# Nanobody substitutions against a bacterial transcriptional regulator

The surface covered by the nanobody lay near the N-terminus of the target, a bacterial transcriptional regulator. It comprised a short opening loop and a helical face where aromatic and small nonpolar residues sat among acidic ones. All structures and binding outcomes here came from computation, and none was measured.

Target sequence: MPTRDYKTSLYEELQDPEFAVAYLNAALEEGSQDVFLLHLRDVAEAWGGMGKLAGETHLAREALYRMLGENGNPQLSSLDKILQALGLRLAVSQGSSV

Starting nanobody: QVQLQESGGGLVQAGGSLRLSCKASGIISSLNLMTWYRQAPGKERELVALIVSEKGPDTVDSVKGRFTISRDNVQNTVYLEMNNLKPEDTAVYYCNAYSRSLNRSYWGQGTQVTVSS

Backbone model:
């Protein structure tokens, strides 16, 4: 099979919601906030782009790029708005080490 | 250039087990995500399992259950442990890897898994 551009290949797979959810959850399993925010940005960009997300969340585009960028630290309320606009929600599950 | 090589496929009876391996060759310490897909004849390719590369658990349950994905970052190898195999698991299994730093994704050639009843 040919090698492909990373974003083209990834964004095609992210059109499947099962893949997108697994992609986000795998980042949470790693425990790195930076990785999770990067994965969430990938999903947002694949699912209509940051401009659409800004419109749906009523957040400024610049704020979204900062929140989902390197060293981002969105407030819980902002994260919840972003997830809801993507048709997702936060859930709590039992951790593997406790 | 990065290449992925799958191995461990074959014919197995229902209820049996197989372990697939996907070895990455080249200097690829930057792989961020490793994924197993499968495709049966006449069906679309489907996600089986994925694992993020460097931190967190070395073994993760598959998306669809019954299987586990694990990694060995020293050997650049990812495994798919398949247990309690059923005829509907018959497919070509593909390994895929993503590298953000190389801006590339890579696919293996696939390995056939055939489960007889």
């Amino acid at each position: 099979m040919p090698t492909r551009d990373y974003k083209t290949s990834l964004y095609e797979e992210l059109q499947d919601p099962e893949f997108a959810v697994a992609y986000l959850n795998a980042a949470l399993e790693e425990g790195s906030q930076d990785v999770f925010l990067l994965h969430l940005r990938d999903v947002a960009e694949a699912w209509g782009g940051m401009g659409k997300l800004a419109g749906e969340t009523h957040l400024a585009r610049e704020a979204l790029y900062r929140m989902l960028g390197e060293n981002g630290n969105p407030q819980l309320s902002s994260l919840d708005k972003i997830l809801q606009a993507l048709g997702l929600r936060l859930a709590v599950s039992q951790g593997s080490s406790v | 250039q990065v290449q992925l090589q799958e191995s461990g496929g074959g014919l197995v009876q229902a209820g049996g087990s197989l372990r697939l391996s996907c070895k990455a060759s080249g200097i690829i310490s930057s792989l961020n995500l490793m994924t197993w897909y499968r495709q049966a004849p006449g069906k679309e390719r489907e996600l089986v399992a994925l694992i993020v590369s460097e931190k967190g658990p070395d073994t993760v349950d598959s998306v669809k259950g019954r299987f586990t994905i694990s990694r060995d970052n020293v050997q650049n190898t990812v495994y798919l442990e398949m247990n309690n195999l059923k005829p509907e698991d018959t497919a070509v299994y593909y390994c895929n890897a993503y590298s953000r730093s190389l801006n590339r994704s890579y696919w293996g050639q696939g390995t056939q898994v055939t489960v007889s009843s």

Numbering runs sequentially along each chain, without an antibody scheme. Initially, the binder's CDR3 followed the target from T3 to L10 and also reached D42. CDR1 met target Y23, CDR2 extended from target F19 to E30, and the framework engaged target E13, E18 and F19. Each design was compared with the baseline, the best sequence up to that point.

## Design 1: G56→A

Binder G56, in CDR2, only grazed target E29 and E30. Alanine was predicted to be deleterious and was not kept. The variant could not be placed reliably on the target. Glycine may have allowed a loop conformation that even a methyl group disfavors.

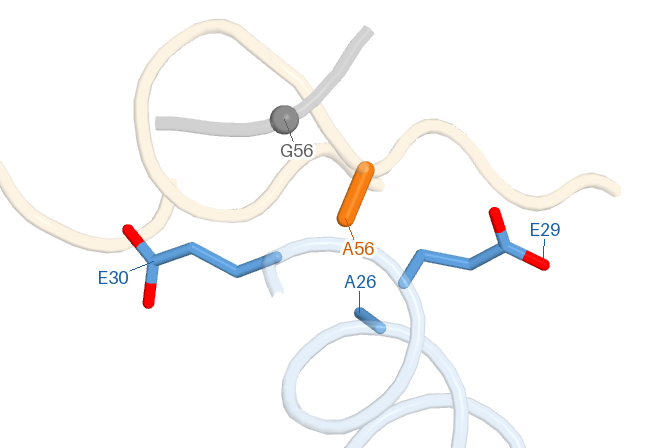
G56→A overlaid on the baseline pose near A26, E29 and E30, with the old side chain gray, the new one orange and target residues blue. Dashes in these pictures mark polar contacts in a single prediction; only those that persist from model to model count as bonds in the text.

## Design 2: T35→R

Binder T35, in CDR1, made marginal contact with target F19. The predicted effect of arginine was strongly negative, so threonine stayed. No dependable binding pose emerged, possibly because a long, charged side chain could not fit beside the aromatic ring.

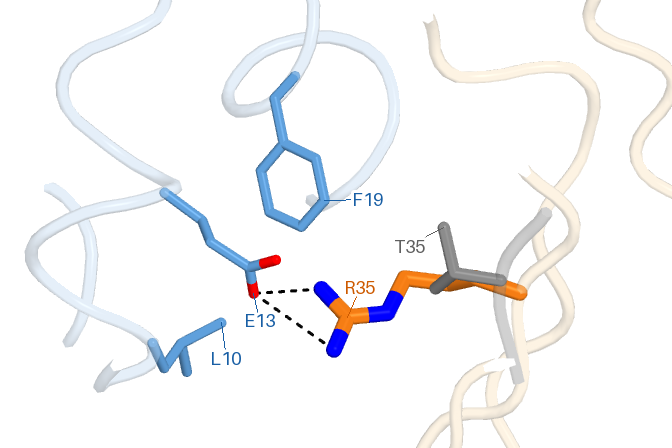
T35→R with target L10, E13 and F19.

## Design 3: K55→R and S105→A

In the binder's CDR2, K55 had a backbone hydrogen bond with target E30. In CDR3, S105 paired backbone to backbone with target R4 and hydrogen-bonded to target S9. Together, the substitutions were predicted to boost binding, and this became the baseline.

R55 only brushed E30, while A105 kept the R4 pairing and gave up the S9 bond. Elsewhere, binder N32 gained a hydrogen bond to target Y6, and binder T35 and V52 settled against target F19 and H39, respectively. This comparison alone could not apportion the credit.

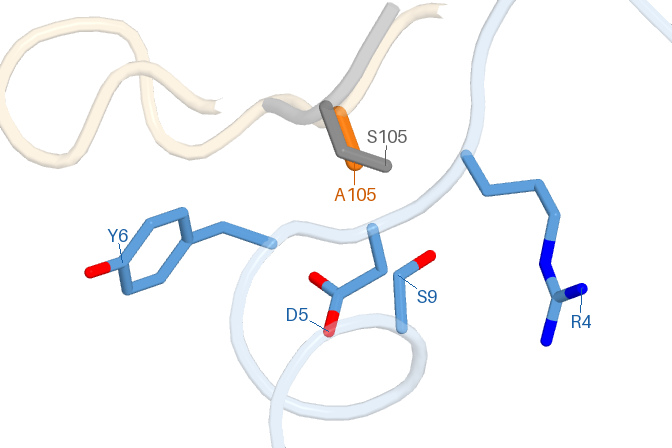
S105→A with target R4, D5, Y6 and S9.

## Design 4: V52→L

Binder V52, in CDR2, rested against target A26 and H39. The leucine variant ranked far worse and was dropped. Its position on the target was uncertain. Leucine branches farther from the backbone than valine, a shape that may have fitted poorly here.

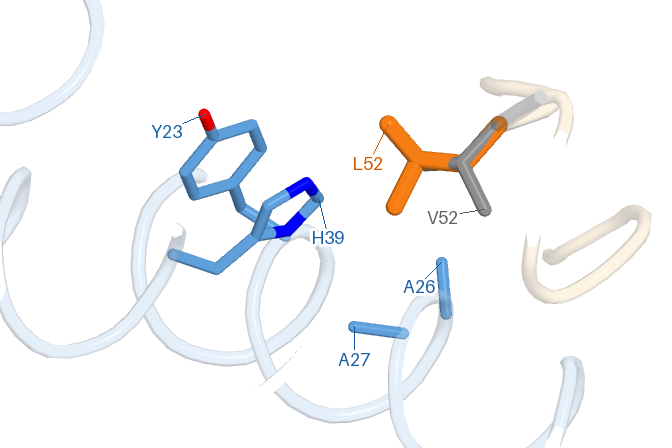
V52→L overlaid on the baseline pose near target Y23, A26, A27 and H39.

## Design 5: Y106→K

Binder Y106, in CDR3, lay against target T3. Lysine was predicted to diminish binding sharply, and the baseline stood. No convincing complex was obtained. A flexible, charged chain may have been a poor replacement for a broad ring supporting the target's N-terminal loop.

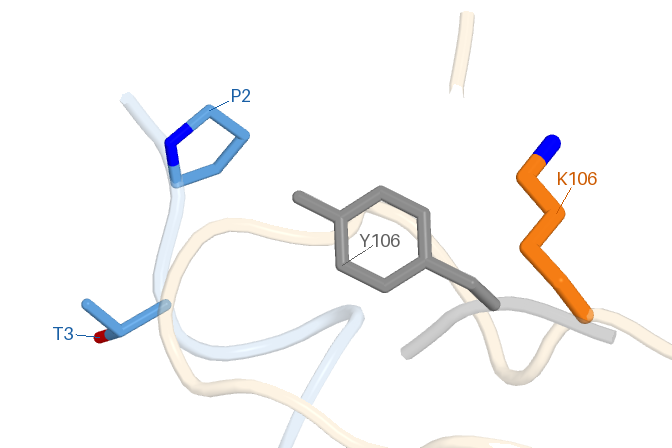
Y106→K with target P2 and T3.

## Design 6: A105→L

Binder A105 held the backbone pairing with target R4. Leucine was predicted to be strongly deleterious and was discarded. The pose became unreliable, perhaps because the closely paired backbones left no room for a large side chain.

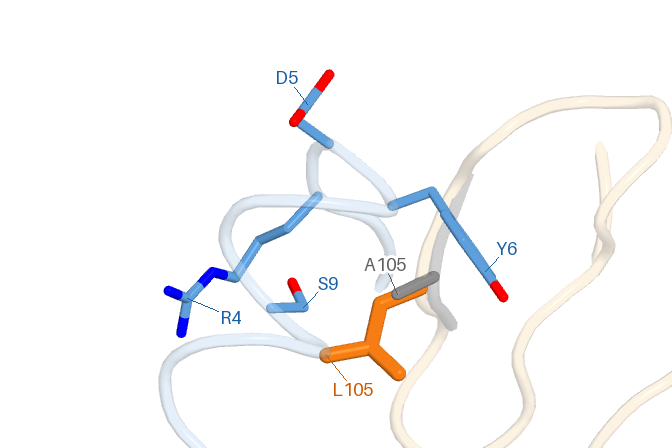
A105→L overlaid on the baseline pose near target R4, D5, Y6 and S9.

## Design 7: R100→H

Binder R100, in CDR3, hydrogen-bonded to target Y6, leaned on Y6 and L38, and formed a salt bridge with D42. With histidine the design ranked far worse, so arginine remained. The variant had no well-defined pose. Being shorter and mostly uncharged, histidine probably could not span the same target residues.

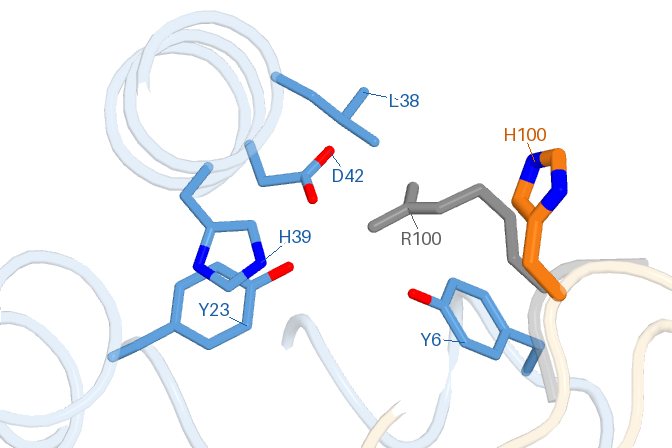
R100→H with target Y6, Y23, L38, H39 and D42.

## Design 8: L50→M

Binder L50, in CDR2, sat against target A22 and Y23. Methionine was predicted to be neutral and was not adopted. M50 touched target F19 and A26 as well, and binder K64 formed a salt bridge with target E18. The patch apparently accepted either nonpolar side chain, with no evident reward for wider contact.

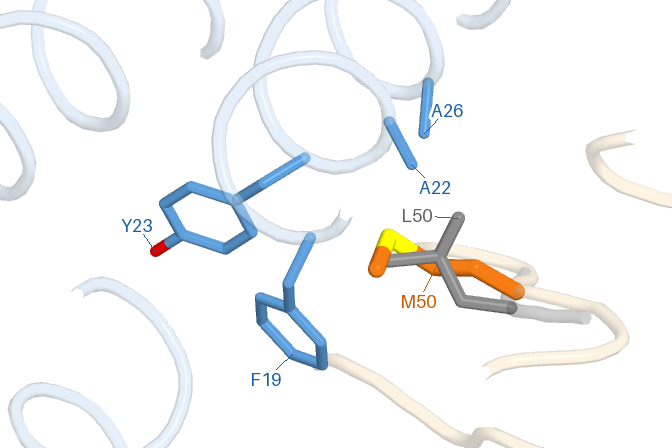
L50→M with target F19, A22, Y23 and A26.

## Design 9: S99→T

Binder S99, in CDR3, had only glancing contact with target Y6. The predicted effect of threonine was large and negative, and serine was retained. No trustworthy pose was found. So little target contact did not explain the result, although the added methyl group may have crowded the loop itself.

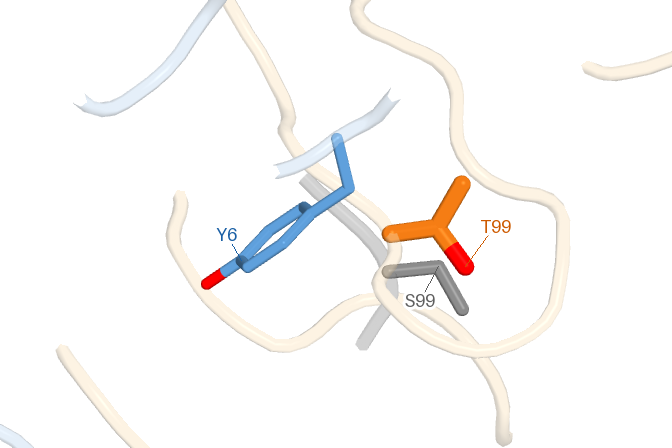
S99→T with target Y6.

## Design 10: A105→S

This substitution returned serine to binder position 105, where alanine paired with the backbone of target R4. It ranked worse, so alanine stayed.

S105 kept the pairing and recovered its hydrogen bond to target S9. Because R55 was unchanged, the comparison isolated a predicted preference for alanine. The bond may not have repaid the cost of taking a hydroxyl out of water. With the leucine result, this suggested a site suited to a small, nonpolar side chain.

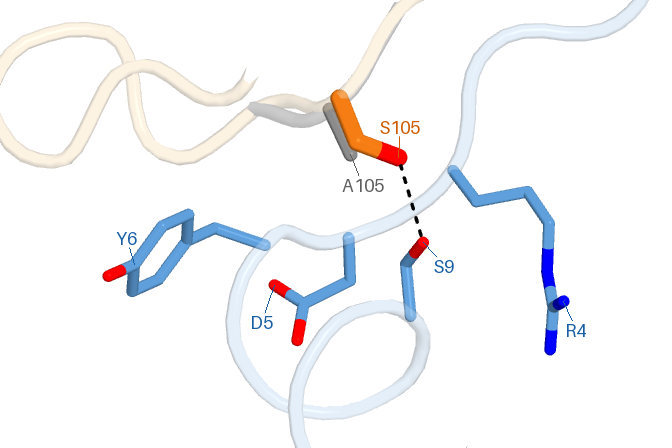
A105→S with target R4, D5, Y6 and S9.

## Design 11: Y98→K

Binder Y98, in CDR3, lay across target Y6, S9 and L10. Lysine was predicted to boost binding greatly, and the design became the baseline.

K98 preserved those contacts and added a salt bridge to target E13. Binder P57 also came against target E29, while binder T35 lost its contact with target F19. Lysine probably suited the site because its hydrocarbon stem could take over the ring's packing while its charged tip reached the glutamate.

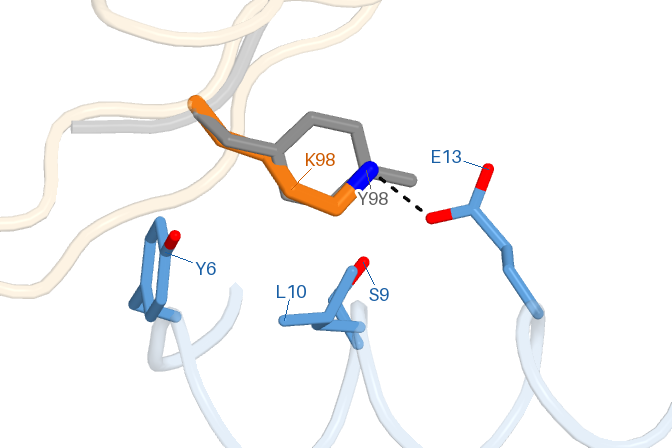
Y98→K with target Y6, S9, L10 and E13.

## Design 12: V52→I

In the updated baseline, binder V52 contacted target A26, E30 and H39. Isoleucine left predicted binding about the same, and valine was kept.

I52 additionally reached target A27. Binder D58 met target N25 and binder N103 gained a hydrogen bond to the target's Y6 backbone, but binder S53 and R100 lost contact with target E30 and L38, respectively. Isoleucine shares valine's branching at the beta carbon, which may explain why it was tolerated where leucine was not.

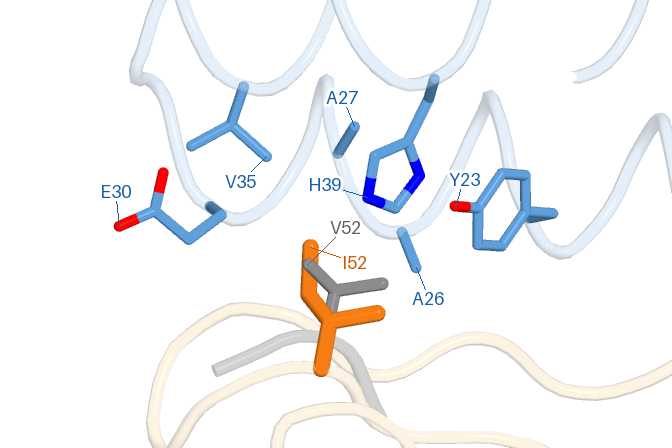
V52→I with target Y23, A26, A27, E30, V35 and H39.

## Design 13: R55→Y and N103→I

By this stage binder R55 formed a salt bridge with target E30, and binder N103, in CDR3, paired with the backbone of target Y6. The combination was predicted to be strongly deleterious and was set aside.

I103 kept its backbone pairing, but Y55 lay against target V35 with no salt bridge. CDR2 contacts shifted: binder E54 also met target V35 and binder T59 engaged target A26 and E29, while binder V52, S53 and P57 lost contacts with target E29 or E30. Either that rearrangement or the loss of polarity at 103 could have been responsible.

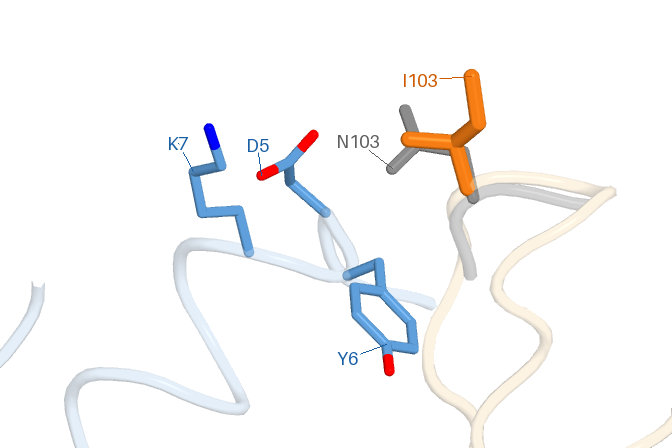
N103→I with target D5, Y6 and K7.

## Design 14: S99→F

Binder S99 still only skimmed target Y6. Phenylalanine ranked far worse and was not carried forward.

F99 made no closer contact. Binder L47 and K64 gained interactions with target E18, but binder N32 lost its hydrogen bond to target Y6, and binder S53 and D58 parted from target E30 and A22, respectively. As with threonine, extra bulk may have disturbed the binder's own loop packing.

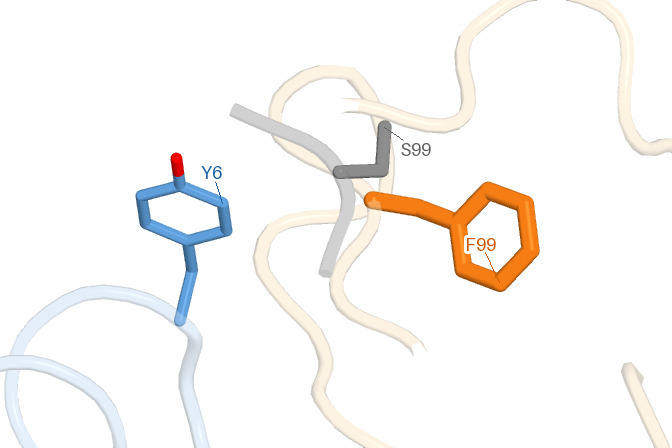
S99→F with target Y6.

## Design 15: L33→G and D58→E

Binder L33, in CDR1, rested on target Y23, and binder D58, in CDR2, on target A22 and A26. The pair was predicted to diminish binding substantially, leaving the baseline in place.

G33 had no stable target contact. E58 added target N25 but brought its negative charge near target E29. Binder L50 gained contact with target A26, and binder N32 lost its bond to target Y6. Lost nonpolar packing and charge repulsion were both plausible causes, and neither was isolated.

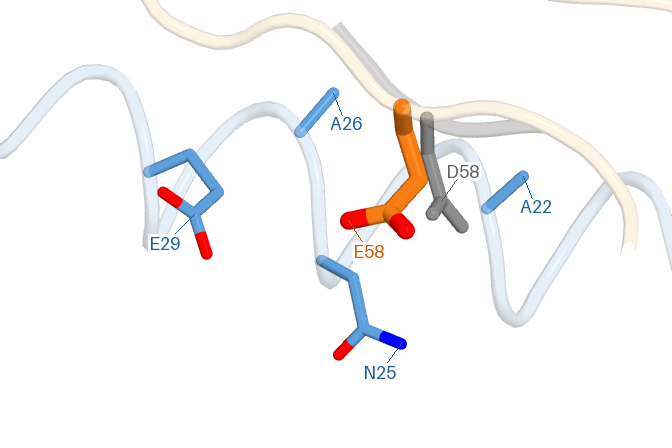
D58→E with target A22, N25, A26 and E29.

## Design 16: N32→D and D58→S

Binder N32, in CDR1, hydrogen-bonded to target Y6, while binder D58 touched target A22 and A26. The predicted net effect was neutral, and neither substitution was kept.

D32 scarcely reached Y6, whereas S58 retained the packing and hydrogen-bonded to the A22 backbone. Binder R100 and N103 gained hydrogen bonds to target Y23 and the Y6 backbone, respectively, and binder S53 left target E30. Gains and losses may have cancelled, or both substitutions may have mattered little.

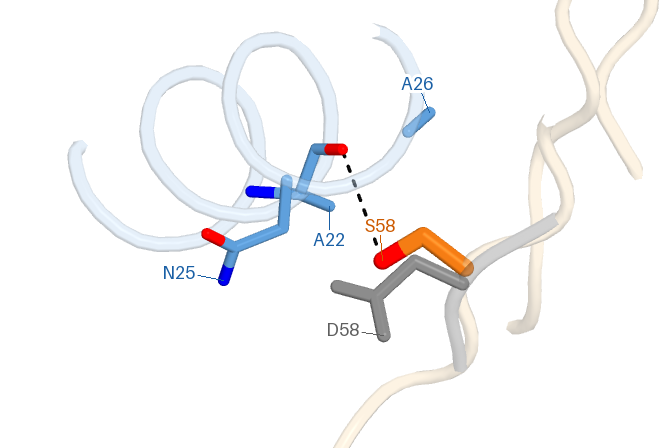
D58→S with target A22, N25 and A26.

## Design 17: P57→A

Binder P57, in CDR2, pressed against target E29. Alanine was predicted to be beneficial, and this design became the baseline.

A57 itself touched target A26 and E29 only lightly. Neighboring binder D58 traded contact with A26 for packing and a hydrogen bond with target N25, and binder N103 gained a hydrogen bond to the target's Y6 backbone. The benefit was probably indirect, with removal of the proline ring letting CDR2 settle differently along the helix.

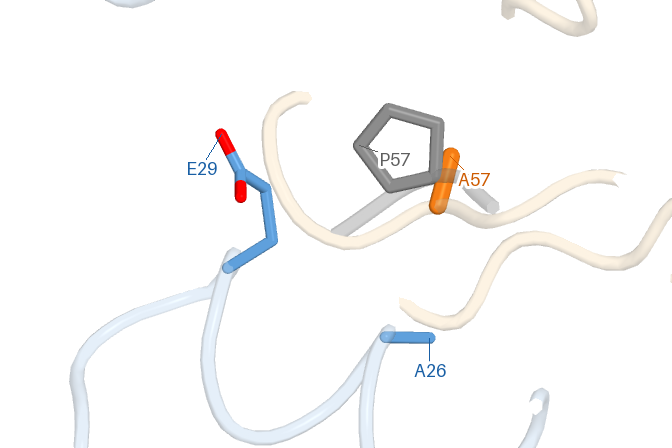
P57→A with target A26 and E29.

## Design 18: N103→D

Binder N103 bonded to the backbone of target Y6 through both its backbone and its side chain. Aspartate was predicted to be neutral, so asparagine stayed. D103 retained a hydrogen bond to the Y6 backbone but no longer showed the backbone pairing, and it sat near the like-charged target D5. The retained bond may have been enough, with the repulsion softened by solvent.

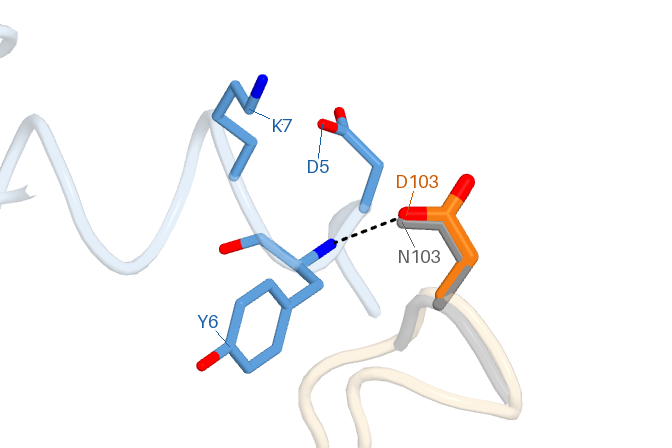
N103→D with target D5, Y6 and K7.

## The best design

Design 17 was the best overall. It carried K55→R, P57→A, Y98→K and S105→A, ranked far better than the starting nanobody, and had a confidently predicted interface.

Final nanobody: QVQLQESGGGLVQAGGSLRLSCKASGIISSLNLMTWYRQAPGKERELVALIVSERGADTVDSVKGRFTISRDNVQNTVYLEMNNLKPEDTAVYYCNAKSRSLNRAYWGQGTQVTVSS

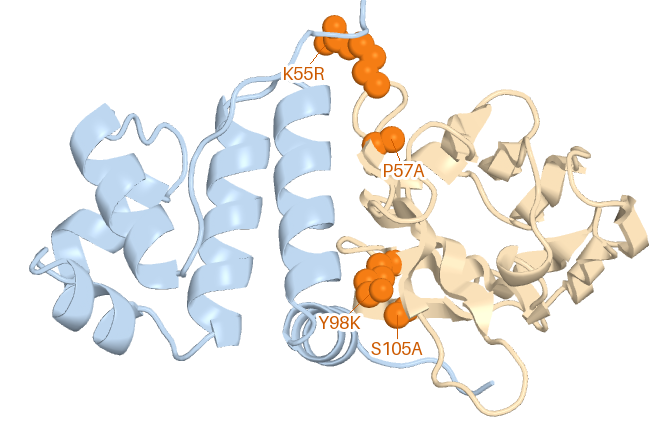
The whole final complex, with the target pale blue, the binder pale orange and side chains that differ from the start as orange spheres.

## What this target wants from a binder

The predictions favored a CDR3 running closely along the target's N-terminal segment. Binder positions 103 and 105 paired with the backbones of target Y6 and R4, while binder Y106 and W107 covered target T3 and M1. Alanine did best at 105, and either asparagine or aspartate served at 103. Binder N32 and R100 hydrogen-bonded to target Y6, and arginine was much preferred to histidine at 100, although its D42 salt bridge was absent from the final model. The largest predicted gain came from lysine at 98, which combined packing with a charge opposite target E13, a residue also hydrogen-bonded by binder Y37.

Across target F19, A22, Y23 and A26, the favored surface was largely nonpolar, built from binder L33, Y37 and L47, leucine or methionine at 50, and beta-branched valine or isoleucine at 52. CDR2 did best with glycine at 56 and alanine at 57, alongside D58 bonded to target N25.

The predictions argued against enlarging binder G56 or S99, and against arginine at 35, leucine at 52 or 105, histidine at 100 and lysine at 106. R55→Y with N103→I, and L33→G with D58→E, were disfavored as pairs, with individual blame unresolved. Added contacts alone did not ensure better predicted binding, and small residues with little target contact were among the most sensitive to substitution.